# Reading a Nanobody Interface on a Bacteroidales HU Domain-Containing Protein

Target, an HU domain-containing protein from Bacteroidales (possibly a single domain): MGGLSMNKKKKAASSTANLPNDYDKSSNSSRVIQQVRSIFLSGRKVTAKEINSETNSNDARRVISTLRNVEGWNIVDCRLPDNRKLYWLAK

Starting nanobody: EVQLVESGGGLVQPGRSLTLSCAASGSDTNGDVEGWYRQAPGKQRELVAAIYSYPTYYADSVKGRFTISRDNAKNSIYLQMNSLRPEDTALYYCARVDQWTGDWQYWGQGTQVTVSS

Modelled complex:
């Protein structure tokens, strides 16, 4: 629990053809964030696993944090007994 | 205010089936997270099943035997309980999550299910 997303330095966007697949992050990050915005704007309630599956990523929790903390979205959650959370945009 | 009213509890023999109903008044259940909790004497209350657009949770002890469903036209959810066992004996509560807080905030008064020979 706990920490805030303190990435106050270097949001180093990097992309090069010589790196493993993790290093096309700026392009994938924009795609994933846009996909997650669409999921929440549609009014769906989703788990992080569902988000990752639909966006073909592992970034759901990071994107949710960005939407909450940087973009100010009112994303709420309900904790299920197996420690999964169901997330949605409250409006 | 949302009001939830359960029905369908009773005394049944092991191996039999029972269907619980929960009618909500005062609001549309479409898009809301709802579920069934149960509490046996001396035990903590536990979530048995939850539903949103589709069932999103079943407790391991009931998987394959219980099915949650929703009828939006009747503003109601149901719990079909098959192959009942004595350990399913409990007070069963319908509950709804508050959309603004994510907390299980609205509760019915409960319906008793007793599974005994």
């Amino acid at each position: 629990m706990g920490g805030l997303s303190m990435n106050k330095k270097k949001k180093a966007a990097s992309s090069t053809a010589n790196l493993p697949n993790d290093y096309d992050k700026s392009s994938n990050s924009s795609r994933v964030i846009q996909q997650v915005r669409s999921i929440f704007l549609s009014g769906r309630k989703v788990t992080a696993k569902e988000i990752n599956s639909e966006t073909n990523s592992n970034d759901a929790r990071r994107v949710i944090s960005t939407l909450r903390n940087v973009e100010g979205w009112n994303i709420v959650d309900c904790r299920l007994p197996d420690n999964r959370k169901l997330y949605w945009l409250a409006k | 205010e949302v009001q939830l009213v359960e029905s369908g509890g009773g005394l049944v023999q092991p191996g039999r089936s029972l269907t619980l109903s929960c009618a909500a008044s005062g609001s549309d259940t479409n898009g809301d997270v709802e579920g069934w909790y149960r509490q046996a004497p001396g035990k903590q209350r536990e979530l048995v099943a939850a539903i949103y657009s589709y069932p999103t949770y079943y407790a391991d002890s009931v998987k394959g035997r219980f099915t949650i469903s929703r009828d939006n036209a009747k503003n109601s959810i149901y719990l079909q309980m098959n192959s009942l066992r004595p350990e399913d004996t409990a007070l069963y509560y319908c509950a709804r999550v508050d959309q603004w807080t994510g907390d299980w905030q609205y509760w019915g008064q409960g319906t008793q299910v007793t599974v005994s020979s």

The site centres on target strand residues, including Cys78, Leu80, Leu86 and Trp88, with Lys45 and Pro81 in loops and Glu50 in a helix. Numbering is sequential along each chain and follows no antibody scheme. All structures and binding effects here are computed, so experiments might tell a different story.

## Round 1: V97L/W104D

In the binder's CDR3, Val97 rests against target Cys78 and Trp88, and Trp104 against target Cys78. What does V97L/W104D do?

Computed binding goes down sharply, and no reliable pose emerges. Extra bulk at 97 or a charge replacing the ring at 104 could be responsible.

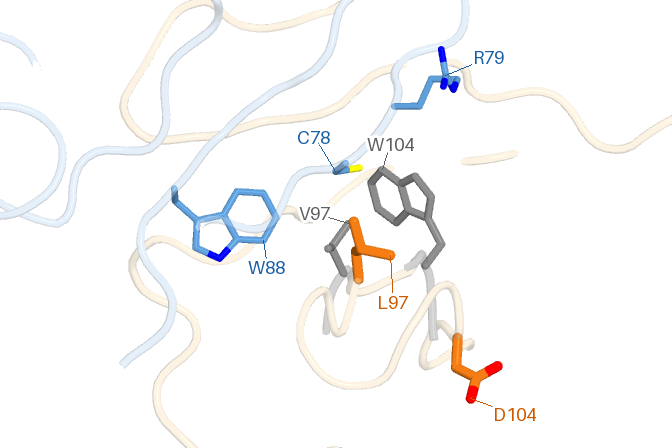
V97L/W104D overlaid on the earlier pose, with old side chains gray, new ones orange, and target Cys78, Arg79 and Trp88 blue. Here and below, any dashes link polar atoms that lie close in one sampled model; only those that persist from model to model count as bonds in the text.

## Round 2: G102K

CDR3's Gly102 only grazes target Asp77, Cys78 and Trp88. How does G102K fare?

It is predicted to bind far worse, with no settled placement. There may be no room for a side chain, or the loop may need glycine's flexibility.

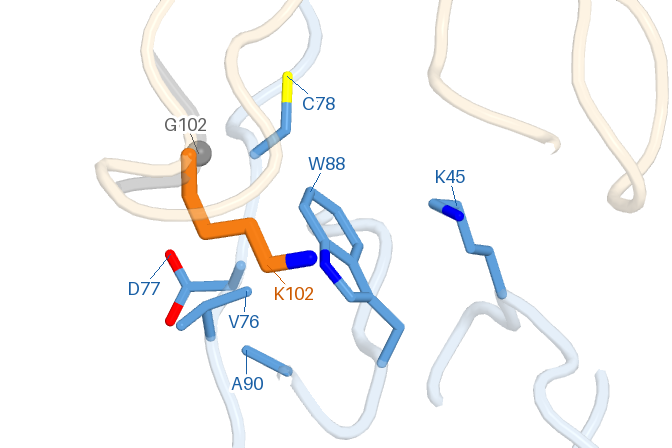
G102K on the earlier pose, near target Asp77, Cys78 and Trp88.

## Round 3: V33W/T56M/Q99M

Binder Val33 lies against target Lys45 and Leu86, while Thr56 and Gln99 make backbone hydrogen bonds to target Arg84 and Trp88, respectively. What follows from V33W/T56M/Q99M?

This is a much poorer predicted binder, lacking a dependable pose. Tryptophan may crowd position 33, though no swap is isolated.

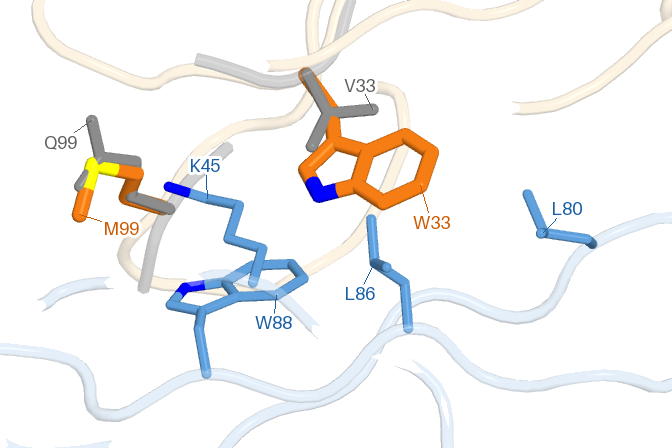
V33W and Q99M on the earlier pose, with target Lys45, Leu86 and Trp88.

## Round 4: Q99D

CDR3's Gln99 makes a backbone hydrogen bond to target Trp88. What happens with Q99D?

Computed binding goes up, making this the best design so far. Asp99 keeps the bond and adds a salt bridge to target Lys45, while binder Tyr52 loses its packing against target Arg44. The pairing of opposite charges probably outweighs that loss.

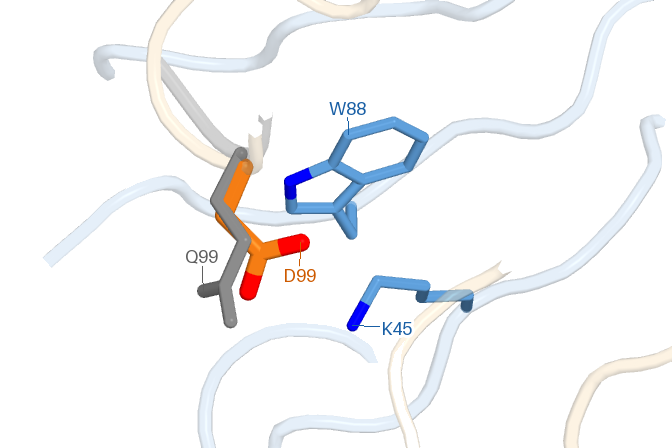
Q99D with target Lys45 and Trp88.

## Round 5: Y52T/Y54A/G102L

Binder Tyr52 leans on target Lys45 and hydrogen-bonds to its backbone, Tyr54 hydrogen-bonds to target Glu50, and Gly102 skims the target strands. How does Y52T/Y54A/G102L compare?

It is expected to be a far weaker binder and has no clear pose. Losing the tyrosines' bonds, crowding position 102, or both may explain it.

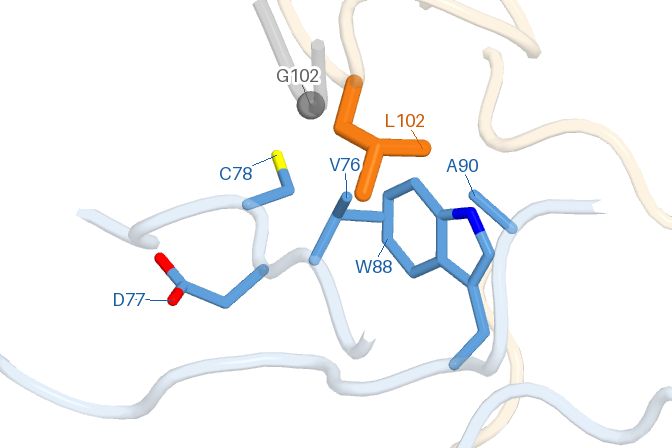
G102L on the earlier pose, beside target Asp77, Cys78 and Trp88.

## Round 6: V97I/D99Y

Binder Val97 contacts target Cys78 and Trp88, and Asp99 bonds with target Lys45 and Trp88. What is the effect of V97I/D99Y?

Computed binding falls steeply, leaving the pose uncertain. Tyrosine cannot form the salt bridge, and both larger side chains may fit poorly.

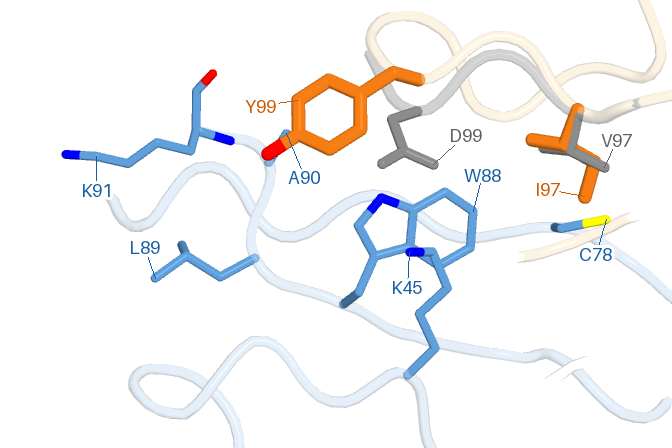
V97I/D99Y on the earlier pose, with target Lys45, Cys78 and Trp88.

## Round 7: Y54R/W100M/G102I

Binder Tyr54 bonds to target Glu50, Trp100 lies on target Ala90 and Lys91, and Gly102 brushes the target strands. Where does Y54R/W100M/G102I lead?

The variant is predicted to bind much worse and cannot be placed reliably. Given round 2, losing glycine is a plausible cause, although the other swaps may contribute.

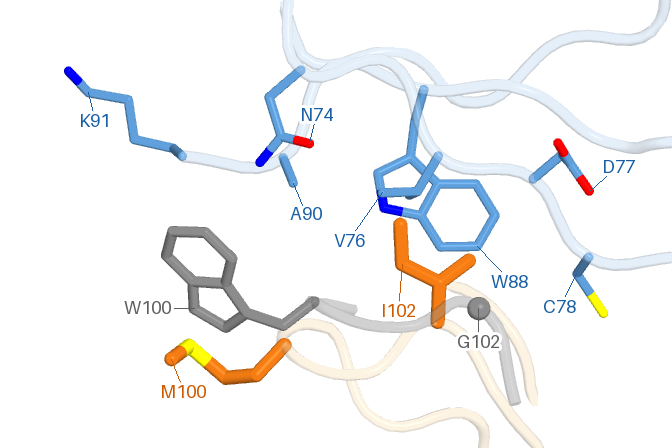
W100M and G102I on the earlier pose, near target Trp88, Ala90 and Lys91.

## Round 8: V33Q/Y57L

CDR1's Val33 meets target Lys45, and CDR2's Tyr57 covers target Leu80, Pro81 and Asp82. What comes of V33Q/Y57L?

A far poorer predicted binder results, without a trustworthy pose. Polar glutamine may pack less well than valine, or leucine may be a poor substitute for a flat ring.

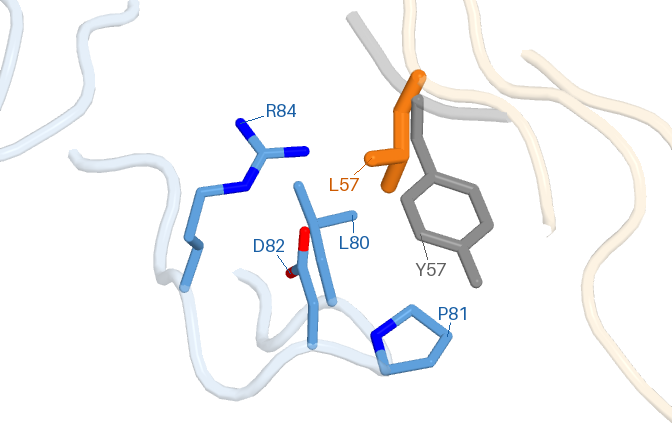
Y57L on the earlier pose, with target Leu80, Pro81, Asp82 and Arg84.

## Round 9: W104I

Binder Trp104 sits against target Cys78. How does W104I affect the design?

Computed binding drops a long way, and no definite pose remains. Since isoleucine is also hydrophobic, tryptophan's size, shape or hydrogen-bonding ability probably matters.

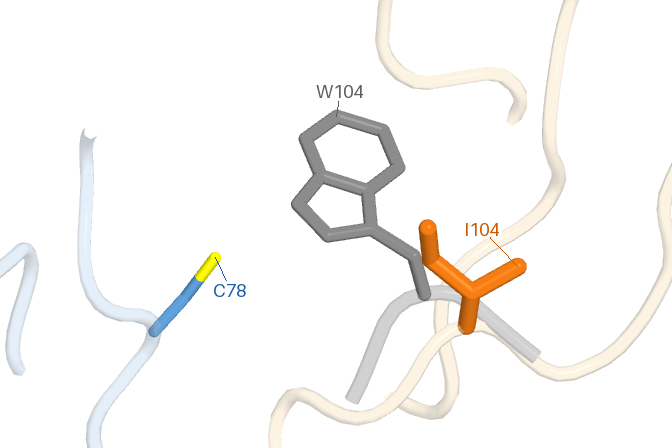
W104I on the earlier pose, beside target Cys78.

## Round 10: E34M/W100S

CDR1's Glu34 has no consistent target contact, while CDR3's Trp100 rests on target Ala90 and Lys91. What does E34M/W100S bring?

It is predicted to bind better, and both swaps join Q99D in the best design so far. Met34 also lacks a steady contact, Ser100 merely grazes target Val76 and Ala90, and binder Val97 loses its packing on target Cys78. These contacts do not explain the gain.

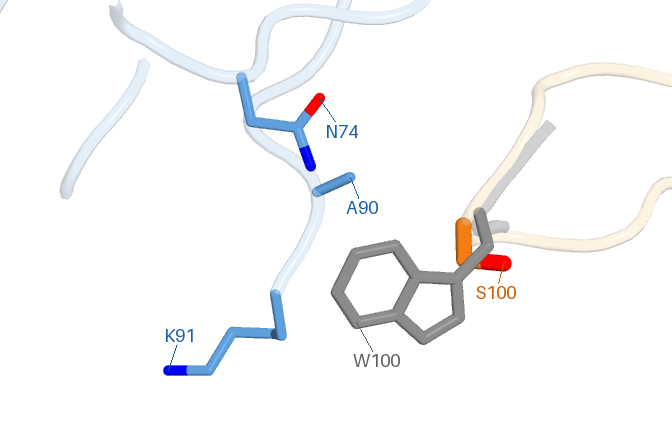
W100S with target Asn74, Ala90 and Lys91.

## Round 11: Y54T/P55R/Q105A

Binder Tyr54 hydrogen-bonds to target Glu50, whereas Pro55 and Gln105 make no lasting target contact. How does Y54T/P55R/Q105A turn out?

Expected to be a stronger binder, it becomes the best design so far. Arg55 forms a salt bridge with target Glu50, while Thr54 and Ala105 have no steady partner.

Elsewhere, binder Leu47, Ala50 and Tyr52 gain packing on target Leu80, Pro81 and Leu86, respectively. Binder Thr56 loses its bond to target Arg84, and binder Tyr57 and Trp104 stop packing on target Asp82 and Cys78. The charge pair or the rearranged packing may help, but no single swap can take the credit.

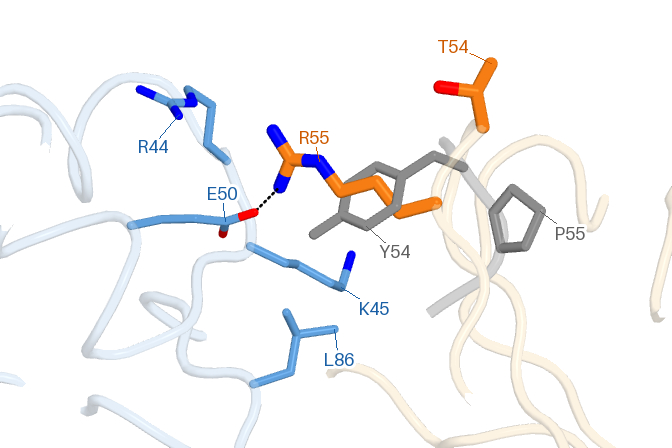
Y54T and P55R with target Lys45, Glu50 and Leu86.

## Round 12: A50I/V97W

In the best design so far, Ala50 touches target Pro81, and Val97 again meets both target Cys78 and Trp88. What does A50I/V97W change?

Computed binding goes down greatly. Ile50 reaches target Leu80 as well as Pro81, and Trp97 keeps valine's partners. However, binder Asp99 and Trp104 lose hydrogen bonds to target Trp88 and Arg79, and binder Tyr57 leaves target Arg84. The added bulk may wedge the surfaces apart.

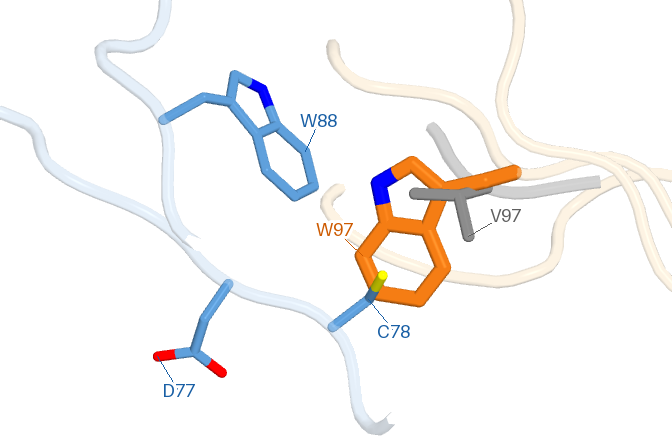
V97W with target Asp77, Cys78 and Trp88.

## Round 13: Y58R

CDR2's Tyr58 lightly brushes target Pro81 and Asp82. What is the result of Y58R?

Predicted binding is about the same, and the swap is not kept. Arg58 touches the same residues just as faintly, suggesting a peripheral position.

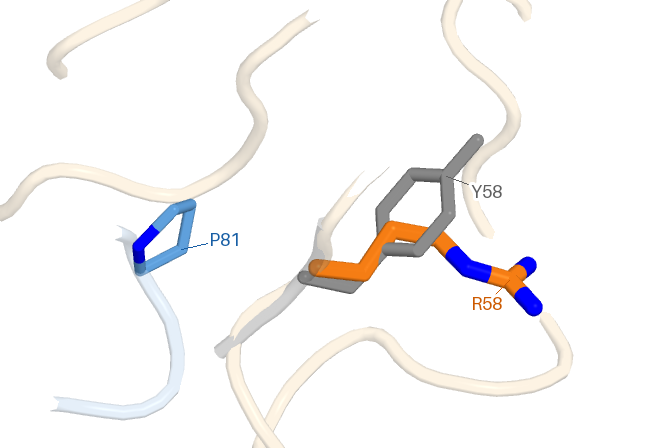
Y58R beside target Pro81.

## Round 14: R55A/Y57F

Binder Arg55 pairs with target Glu50, and Tyr57 lies across target Leu80, Pro81 and Arg84. How does R55A/Y57F perform?

Computed binding hardly moves, so the best design so far stands. Ala55 loses the salt bridge, while Phe57 preserves the packing. The bridge and the tyrosine hydroxyl both seem dispensable, unless the two swaps offset each other.

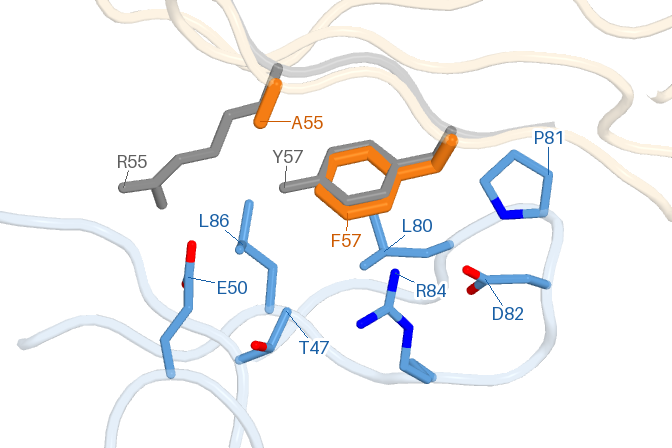
R55A/Y57F with target Glu50, Leu80, Pro81 and Arg84.

## Round 15: G102E

Binder Gly102 makes glancing contact with target Val76, Asp77, Cys78 and Trp88. What about G102E?

It is a much poorer predicted binder, with no credible pose. Positively charged lysine fares similarly, so space or backbone shape is a likelier cause than the sign of the charge.

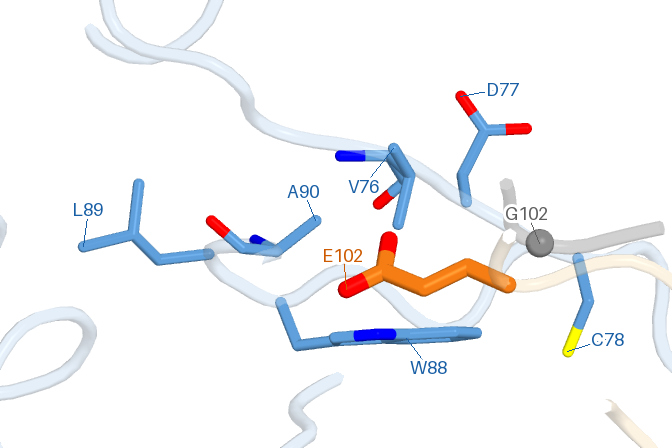
G102E on the earlier pose, near target Val76, Asp77, Cys78 and Trp88.

## Round 16: Y52R/Y58Q/A59G

Binder Tyr52 engages target Lys45 and Leu86, while Tyr58 and Ala59 just reach target Pro81. What does Y52R/Y58Q/A59G yield?

The design is predicted to bind far worse, and its placement is unresolved. Arg52 may be repelled by target Lys45, though glycine at 59 could also loosen the backbone.

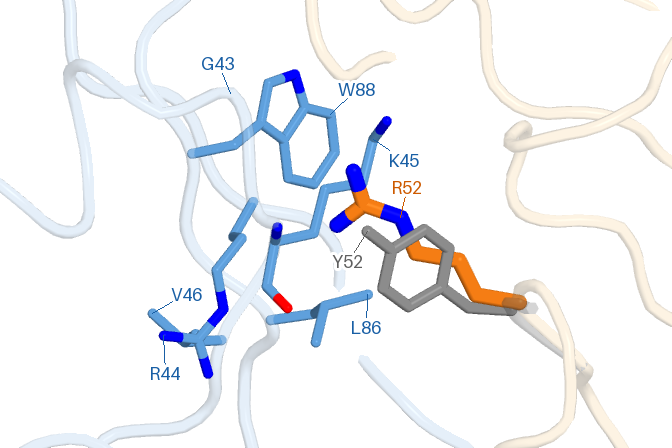
Y52R on the earlier pose, with target Arg44, Lys45 and Leu86.

## Round 17: Y52D/Y57R/G102F

Binder Tyr52 holds target Lys45 and Leu86, Tyr57 covers the patch around target Pro81, and Gly102 skims the target strands. Where does Y52D/Y57R/G102F land?

A far weaker binder is expected, with no convincing pose. Two packing rings give way to charges and glycine to a bulky ring, any of which could disrupt the fit.

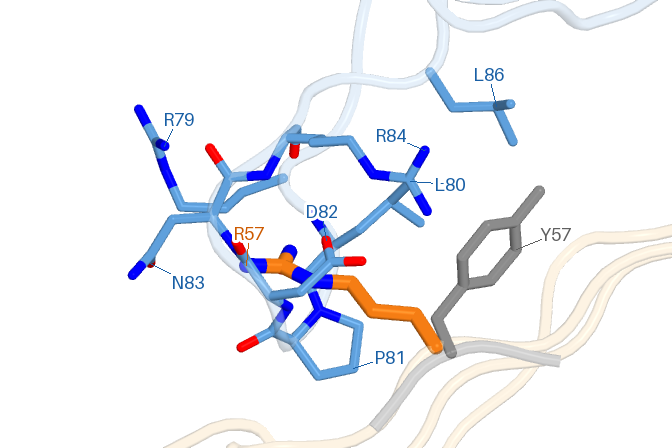
Y57R on the earlier pose, with target Leu80, Pro81 and Arg84.

## The best design and what the target wants

The overall best comes from round 11, carries E34M/Y54T/P55R/Q99D/W100S/Q105A, and is predicted to bind far better than the start.

Final nanobody: EVQLVESGGGLVQPGRSLTLSCAASGSDTNGDVMGWYRQAPGKQRELVAAIYSTRTYYADSVKGRFTISRDNAKNSIYLQMNSLRPEDTALYYCARVDDSTGDWAYWGQGTQVTVSS

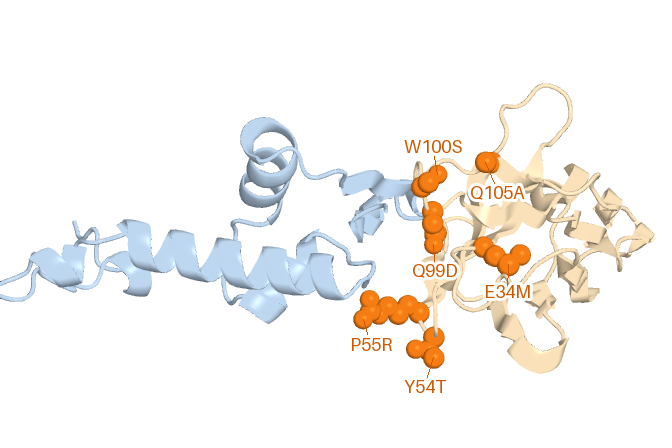
The final complex, with the target pale blue, the binder pale orange and side chains that differ from the start as orange spheres.

Around target Lys45, the predictions favor a binder with aspartate at 99 for a salt bridge, the only gain traced to one swap. They also favor tryptophan at 104, which ends up hydrogen-bonded to the backbone of target Arg79, and glycine at 102.

Combined swaps suggest keeping compact hydrophobic side chains at binder positions 33, 50 and 97, and tyrosine at 52 against target Lys45 and Leu86. An aromatic ring at 57 appears to suit target Leu80 and Pro81, alongside framework Leu47. Binder Arg55 pairs with target Glu50 but seems optional, position 58 tolerates arginine, and position 100 need not be large.

The predictions argue against adding a side chain at 102 or replacing Trp104 and, less directly, against extra bulk at 97 or a charge at 52.